Side-chain substitutions in a minibinder against a ribosomal protein N-acetylase

The site on this acetyltransferase poses a mixed chemical problem. It is built largely from strands and loops, where small aliphatic side chains lie beside charged residues and exposed backbone groups. A binder has to cover the nonpolar surface without burying polar atoms that would then lack a partner. The structures described here, and every statement about binding drawn from them, are computed predictions rather than measurements.

The target sequence is: MKIHIVTDRLLMRDMMDEDAQGMFAMDSDAEVHKFLGNKPIATLQEAQKIIASIKQQYIDNGIGRWAVVEKESGDFIGWSGFRLITDVVNERTQYYDLGYRFLKKYWGKGYASETAFASLNHGFKELDFKEIVGIADVAHTASNTILKKVGLIKRNEFIYDGTLHNFYSLSKEEWRENLNK

The starting binder, a helical protein of 65 residues, is: MLEELKKYFTEEELKEFALAFFGIDFEDEKGRERFLKFLAKMKKNEEDYKDMREYFVEQLKKMAQ

Structure prediction before any mutation:
Amino acid sequence: MKIHIVTDRLLMRDMMDEDAQGMFAMDSDAEVHKFLGNKPIATLQEAQKIIASIKQQYIDNGIGRWAVVEKESGDFIGWSGFRLITDVVNERTQYYDLGYRFLKKYWGKGYASETAFASLNHGFKELDFKEIVGIADVAHTASNTILKKVGLIKRNEFIYDGTLHNFYSLSKEEWRENLNK
Amino acid sequence: MLEELKKYFTEEELKEFALAFFGIDFEDEKGRERFLKFLAKMKKNEEDYKDMREYFVEQLKKMAQ
């Protein structure tokens, strides 16, 4: 198991099979899936398959979403970080998507923002990414606020999975310009 | 638990990691117990303590520059 990022309150590591219970608690919650197509999972086996898929992405692409651990409790609280998008989305492909998902009980603590900032800096500085992308349903106020707050720039709107989404991106050059301000 | 962890970490390393990454004074008994429990809770395989140590050592080197 590798550690990728440590923040003030959080540790981000490889997803592990033992995360299945926390993944199930998160992804079986209808409120967590409100802006993700309203398809919460019903079984622990579905959560195990999600974890297996993420671990396969580490093998295939060298990158995938990381488990987020709260330092104070040692508990799994969700996932955050990057996924390589190989499908065509908004006429784009082969890009790194910044995303996150947390158990509802950990919402409102600034954890999504904390991991998003840390992931952005890590992606550009340590992983040498040239561009980072984020998408969010236009109605998902919290997600849109976080993507803007960390410095991603809205480029356009597009239909994704049946609803209107904002497409955000930030180049490494634009990121460097922000550091100089 | 401390004795098991000493197979993988020096006591000096544990003190440095606790302070730098967790804000824990290792001389405080409650803080030390919490830090050691955190490390043990994260370990699933023999290699995990080695991976943790490698990461923390690398990060400490970056902080010193």

In the starting complex, binder helix 2 places F21 against target V6 and F22 against target K71. From helix 3, F38 covers target L11, V69, K71 and G74, K41 engages the target loop from S73 to D75, and M42 touches target M1, I3 and L11. Binder helix 4 follows the N-terminal stretch of the target, using D48, D51, M52, Y55 and F56. Each mutant is made from, and compared with, the best design so far, called the current lead. At first this is the starting binder.

Changing F to L at position 21 gives a mutant that ranks far worse. In the current lead, the F21 ring rests on target V6 while its backbone forms a hydrogen bond with target K71. With leucine, the complex cannot be modelled reliably. Leucine is still nonpolar but is shorter, so it may fail to reach V6 in a design that relies on this contact.

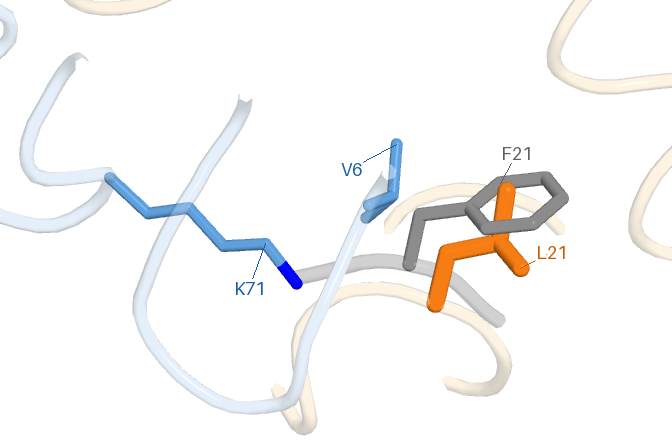
F to L at binder position 21 beside target V6 and K71, with the old side chain in gray, the new one in orange and target residues in blue. Dashes in these pictures mark polar contacts in a single prediction; the discussion ignores those that don't recur across predictions.

With F to Y at position 21, predicted binding is weaker. Tyrosine keeps both the V6 contact and the backbone hydrogen bond to K71, so the contacts do not account for the decline. One possibility is that the added hydroxyl gives up some solvation without finding a partner.

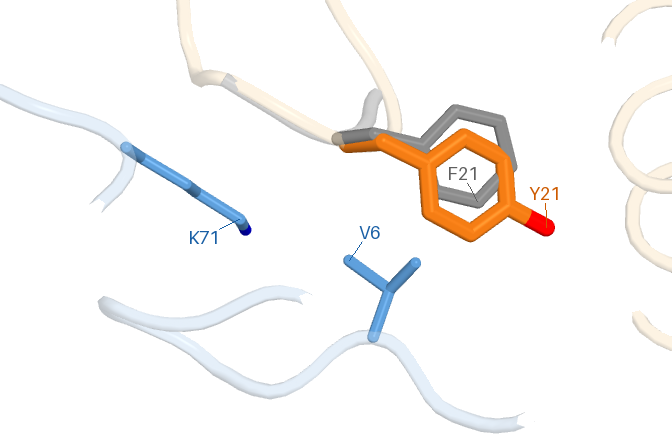
F to Y at binder position 21, shown with target V6 and K71.

The substitution of F to H at position 21 is expected to reduce affinity sharply. The backbone hydrogen bond to target K71, which needs no particular side chain, survives, but the contact with V6 disappears. A smaller, more polar ring is probably a poor cover for valine.

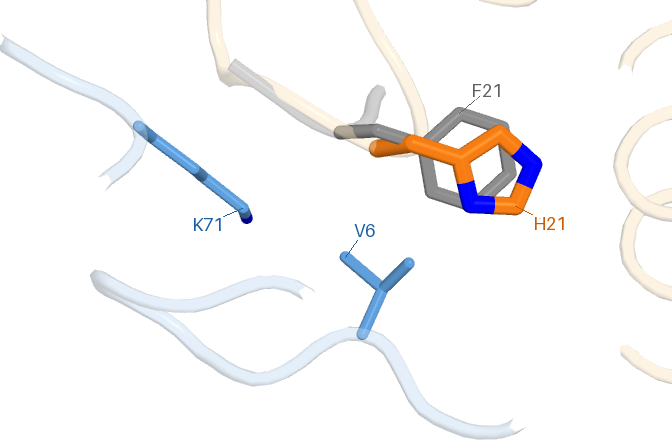
F to H at binder position 21, shown with target V6 and K71.

A mutant with F to L at position 22 is expected to be a much weaker binder. F22 lies against target K71, and the leucine version has no dependable binding geometry. Lysine carries its charge at the end of a hydrocarbon chain, and a flat aromatic face may suit that chain better than a branched aliphatic group does.

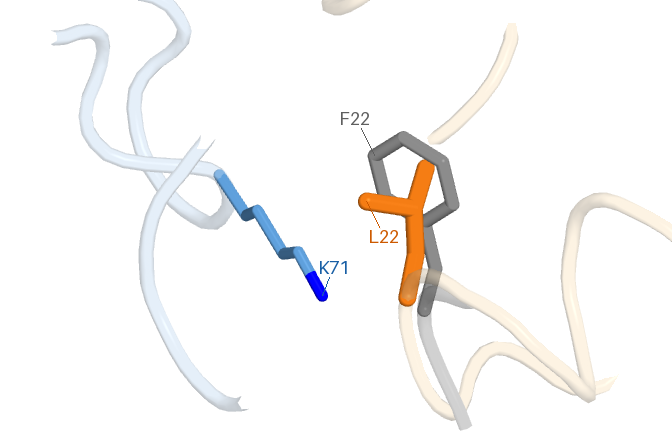
F to L at binder position 22, next to target K71.

Changing K to E at position 41 makes predicted binding far weaker. K41 forms a salt bridge with target D75, hydrogen bonds to the backbone of S73 and G74, and rests against G74. The mutant cannot be placed on the target with confidence. Glutamate cannot donate hydrogen bonds to backbone carbonyls, and its negative charge would likely be repelled by D75.

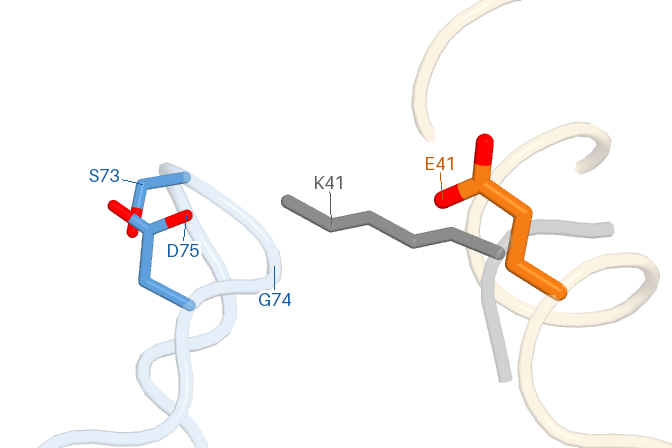
K to E at binder position 41, with target S73, G74 and D75.

The mutant with K to Y at position 41 ranks far worse, and its position on the target is uncertain. Tyrosine can donate a hydrogen bond, but it is rigid and offers no charge to pair with target D75. Since a neutral residue fares badly as well as an acidic one, the loop appears to favor the flexible, positively charged lysine itself.

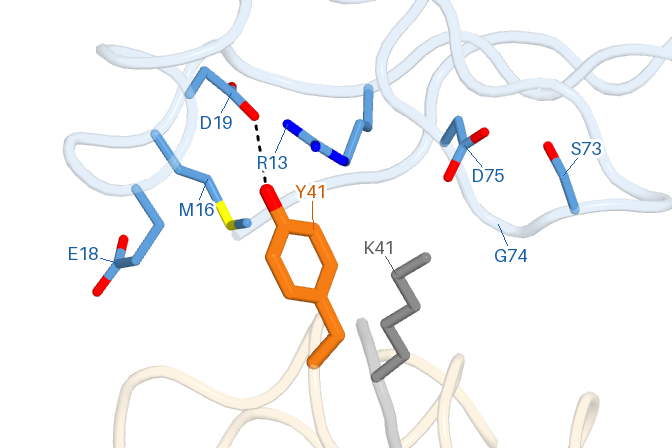
K to Y at binder position 41, with target S73, G74 and D75 and the surrounding R13, M16, E18 and D19.

Substituting M to R at position 52 is expected to reduce affinity greatly. M52 makes nonpolar contact with target M1 and I3, whereas the arginine mutant yields no trustworthy complex. The likely cost is the placement of a strongly hydrated, charged group against hydrophobic side chains.

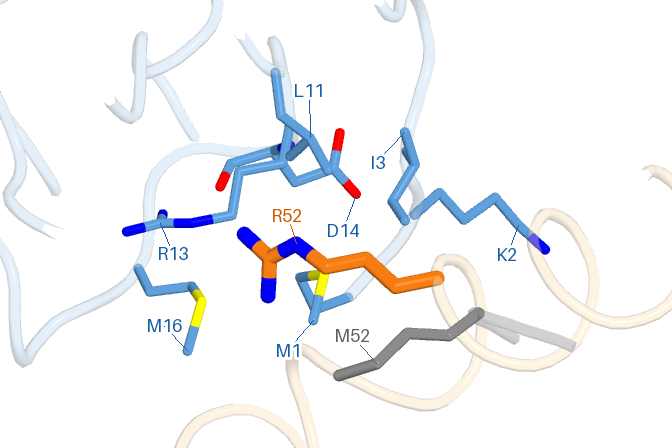
M to R at binder position 52, with the mutant overlaid on the earlier design's pose near target M1, I3, L11 and R13.

For F to W at position 21, predicted binding is much weaker. No reliable arrangement emerges, so the fate of the contacts with target V6 and K71 cannot be read. Tryptophan is aromatic and largely nonpolar, which suggests that its greater bulk is the obstacle.

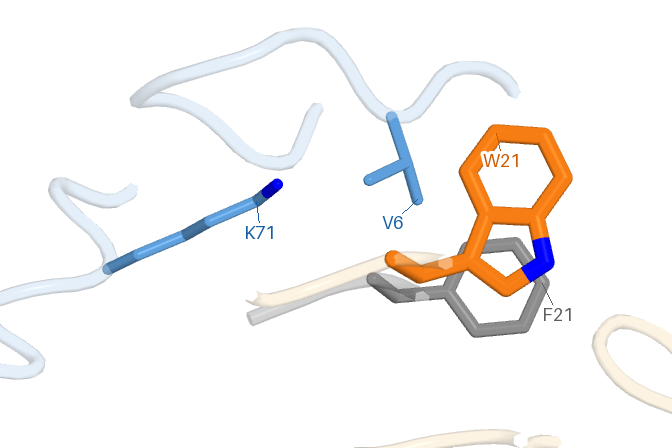
F to W at binder position 21, shown with target V6 and K71.

Changing Y to V at position 55 produces what is expected to be a far weaker binder. Y55 stretches across target I3, H4 and V6 and hydrogen bonds to the V6 backbone. With valine, the prediction does not settle on a binding mode. Valine is probably too short to span this strand, and its branching close to the backbone is also unfavorable in a helix.

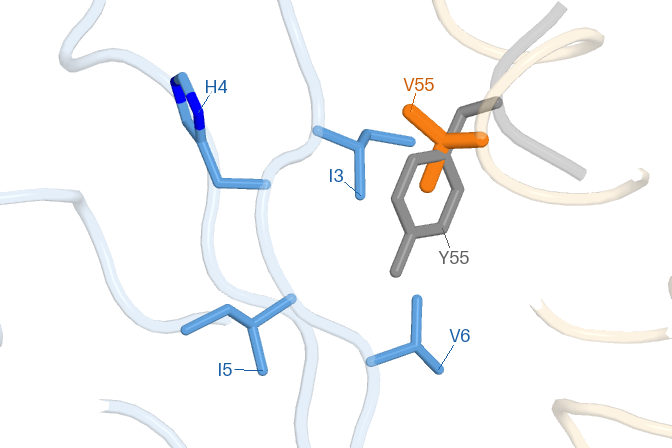
Y to V at binder position 55, against target I3, H4, I5 and V6.

The substitution of Y to F at position 55 is expected to enhance affinity, and this mutant becomes the current lead. Removing the hydroxyl costs the hydrogen bond to the target V6 backbone, but the ring keeps I3, H4 and V6 and now touches I5 as well. Elsewhere, binder M42 gains contact with target V69. Taken with the valine result, this suggests that the ring is what matters here, and that it fits the strand better without the hydroxyl. A hydrogen bond at an interface need not repay the cost of removing its atoms from water.

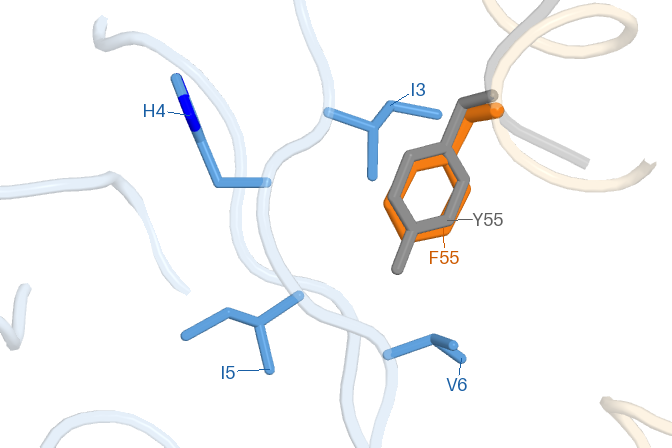
Y to F at binder position 55, against target I3, H4, I5 and V6.

On the lead carrying F55, F to L at position 21 ranks far worse. This time the complex can be interpreted: the backbone of L21 still bonds to target K71, but its side chain no longer touches V6. That supports the idea that leucine falls short of V6, and indicates that F55 does not make up for the loss.

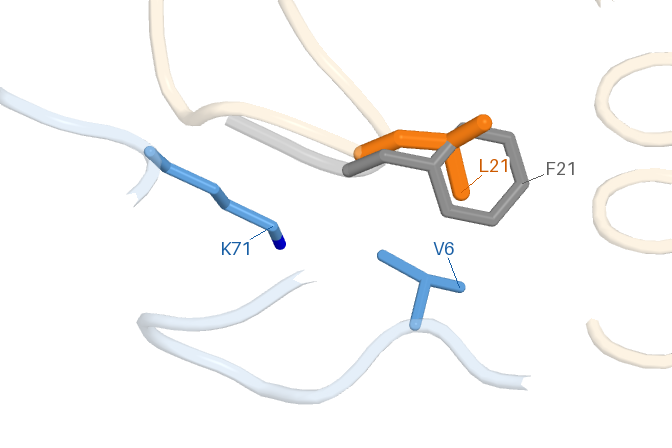
F to L at binder position 21 in the F55 background, with target V6 and K71.

With F to Y at position 21 on the same lead, predicted binding is much weaker, a larger decline than on the starting binder. Y21 again retains its contacts with target V6 and K71, while binder M42 moves off target V69 and onto I3. This may reflect a small shift of the whole interface, though it hardly explains a penalty of this size.

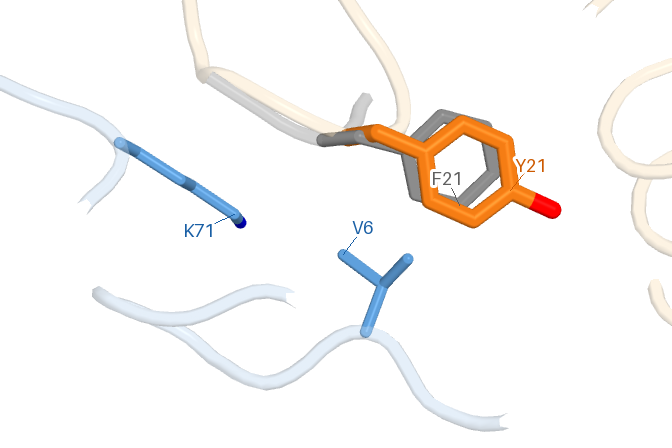
F to Y at binder position 21 in the F55 background, with target V6 and K71.

Changing F to E at position 22 is expected to reduce affinity severely. Glutamate could in principle form a salt bridge with target K71, which the F22 ring lies against, but no credible complex results. As with leucine, the loss of the aromatic face is the probable cause, and an opposite charge does not appear to replace it.

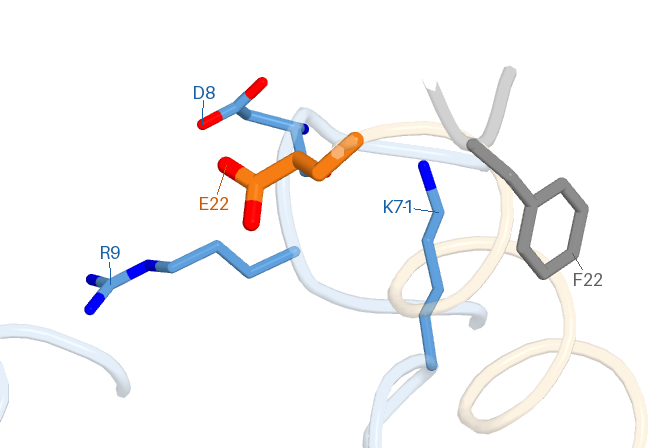
F to E at binder position 22, with the mutant overlaid on the earlier design's pose near target D8, R9 and K71.

The mutant with F to E at position 56 ranks far worse. In the current lead F56 only grazes target L11, yet the glutamate version has no well-defined place on the target. So light a contact does not explain the result. F56 may help hold the binder's own helices together, or a charge may be poorly tolerated so near the nonpolar patch.

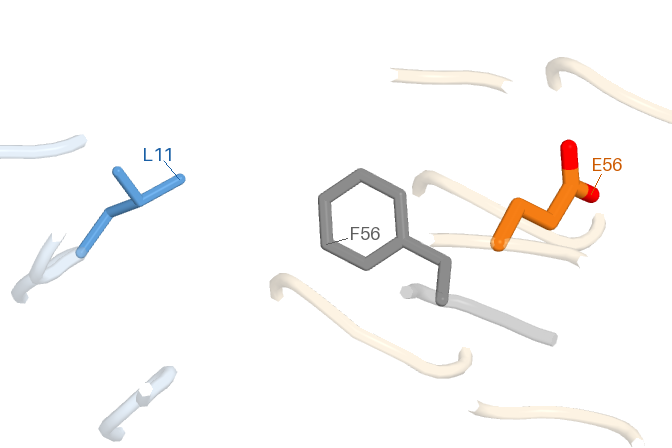
F to E at binder position 56, near target L11.

The substitution of M to Q at position 42 gives a mutant that is expected to be a stronger binder, and it becomes the current lead, with F55 retained. M42 touches target M1, L11 and V69. Glutamine gives up these contacts and instead hydrogen bonds to the backbone of target G74. The two side chains are similar in length, and the position seems to lie where the nonpolar patch meets the loop, so an amide that satisfies an exposed backbone group may be worth more than additional hydrophobic cover.

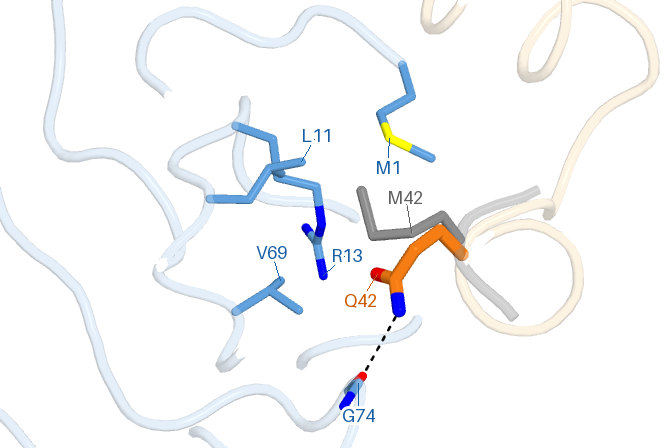
M to Q at binder position 42, among target M1, L11, R13, V69 and G74.

On the lead carrying Q42 and F55, F to L at position 21 ranks about the same, and the lead keeps F21. Leucine again misses target V6 while preserving the backbone hydrogen bond to K71, but here binder Q59 comes into contact with V6. That contact may compensate, or Q42 may steady the complex enough to make the ring less important. Either way, a substitution that is very costly in the earlier backgrounds is roughly neutral in this one.

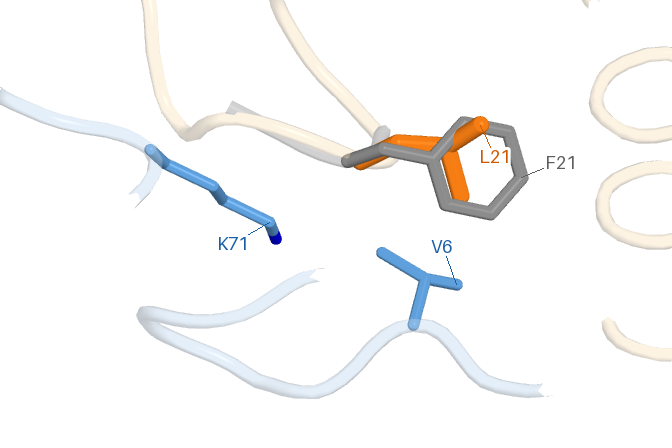
F to L at binder position 21 in the Q42 and F55 background, with target V6 and K71.

With Y to F at position 8, predicted binding is weaker, so Y8 is kept. This position lies in binder helix 1, and neither residue makes a persistent contact with the target. Binder Q42 gains a hydrogen bond to target R13 and a contact with V69, but these additions do not explain a decline. The effect may be indirect, perhaps through a role of the hydroxyl within the binder's own fold.

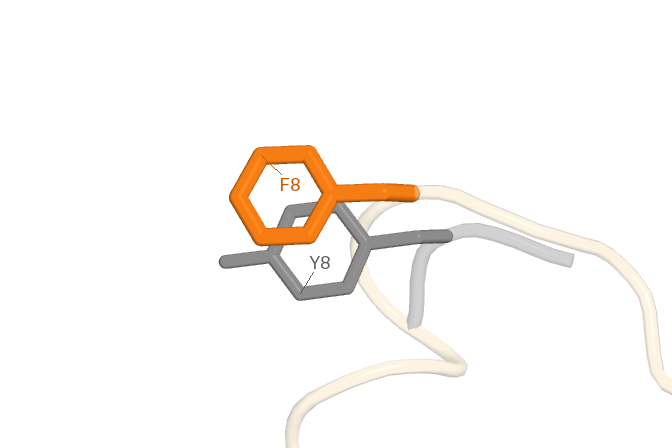
Y to F at binder position 8, with no target residue close enough to be drawn.

The best design overall carries Y to F at position 55 and M to Q at position 42. It ranks far better than the starting binder, and its interface is predicted with confidence.

Its sequence is: MLEELKKYFTEEELKEFALAFFGIDFEDEKGRERFLKFLAKQKKNEEDYKDMREFFVEQLKKMAQ

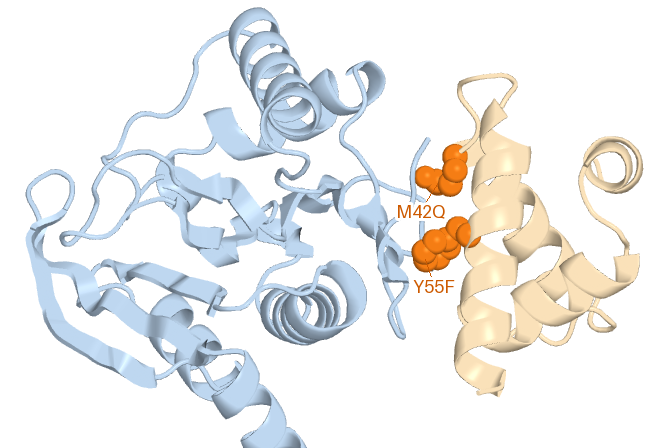
The final complex, with the target in pale blue, the binder in pale orange and the side chains that differ from the start as orange spheres.

For this target, the predictions favor nonpolar cover of the N-terminal stretch combined with hydrogen-bond donors for the loop from S73 to D75. In the binder, that means phenylalanine at position 55 across target I3 to V6, methionine at 52 against target M1 and I3, and phenylalanine at 22 against target K71. Position 41 is best served by lysine, which pairs with target D75 and bonds to the S73 backbone, and position 42 by glutamine, which bonds to the G74 backbone. Phenylalanine is the most dependable choice at position 21, over target V6, although leucine is tolerated once Q42 and F55 are both present. Binder F38 also covers a central part of the site, while D48 and D51 bond to the backbone of target M1, K44 lies against target M16 and E18, and K62 pairs with target E126, but these positions remain untested.

The predictions disfavor charged replacements at binder positions 22, 52 and 56, shorter aliphatic side chains at 22 and 55, polar or larger rings at 21, and loss of the positive charge at 41. They also favor keeping F56 and Y8, which appear to matter despite making little or no contact with the target.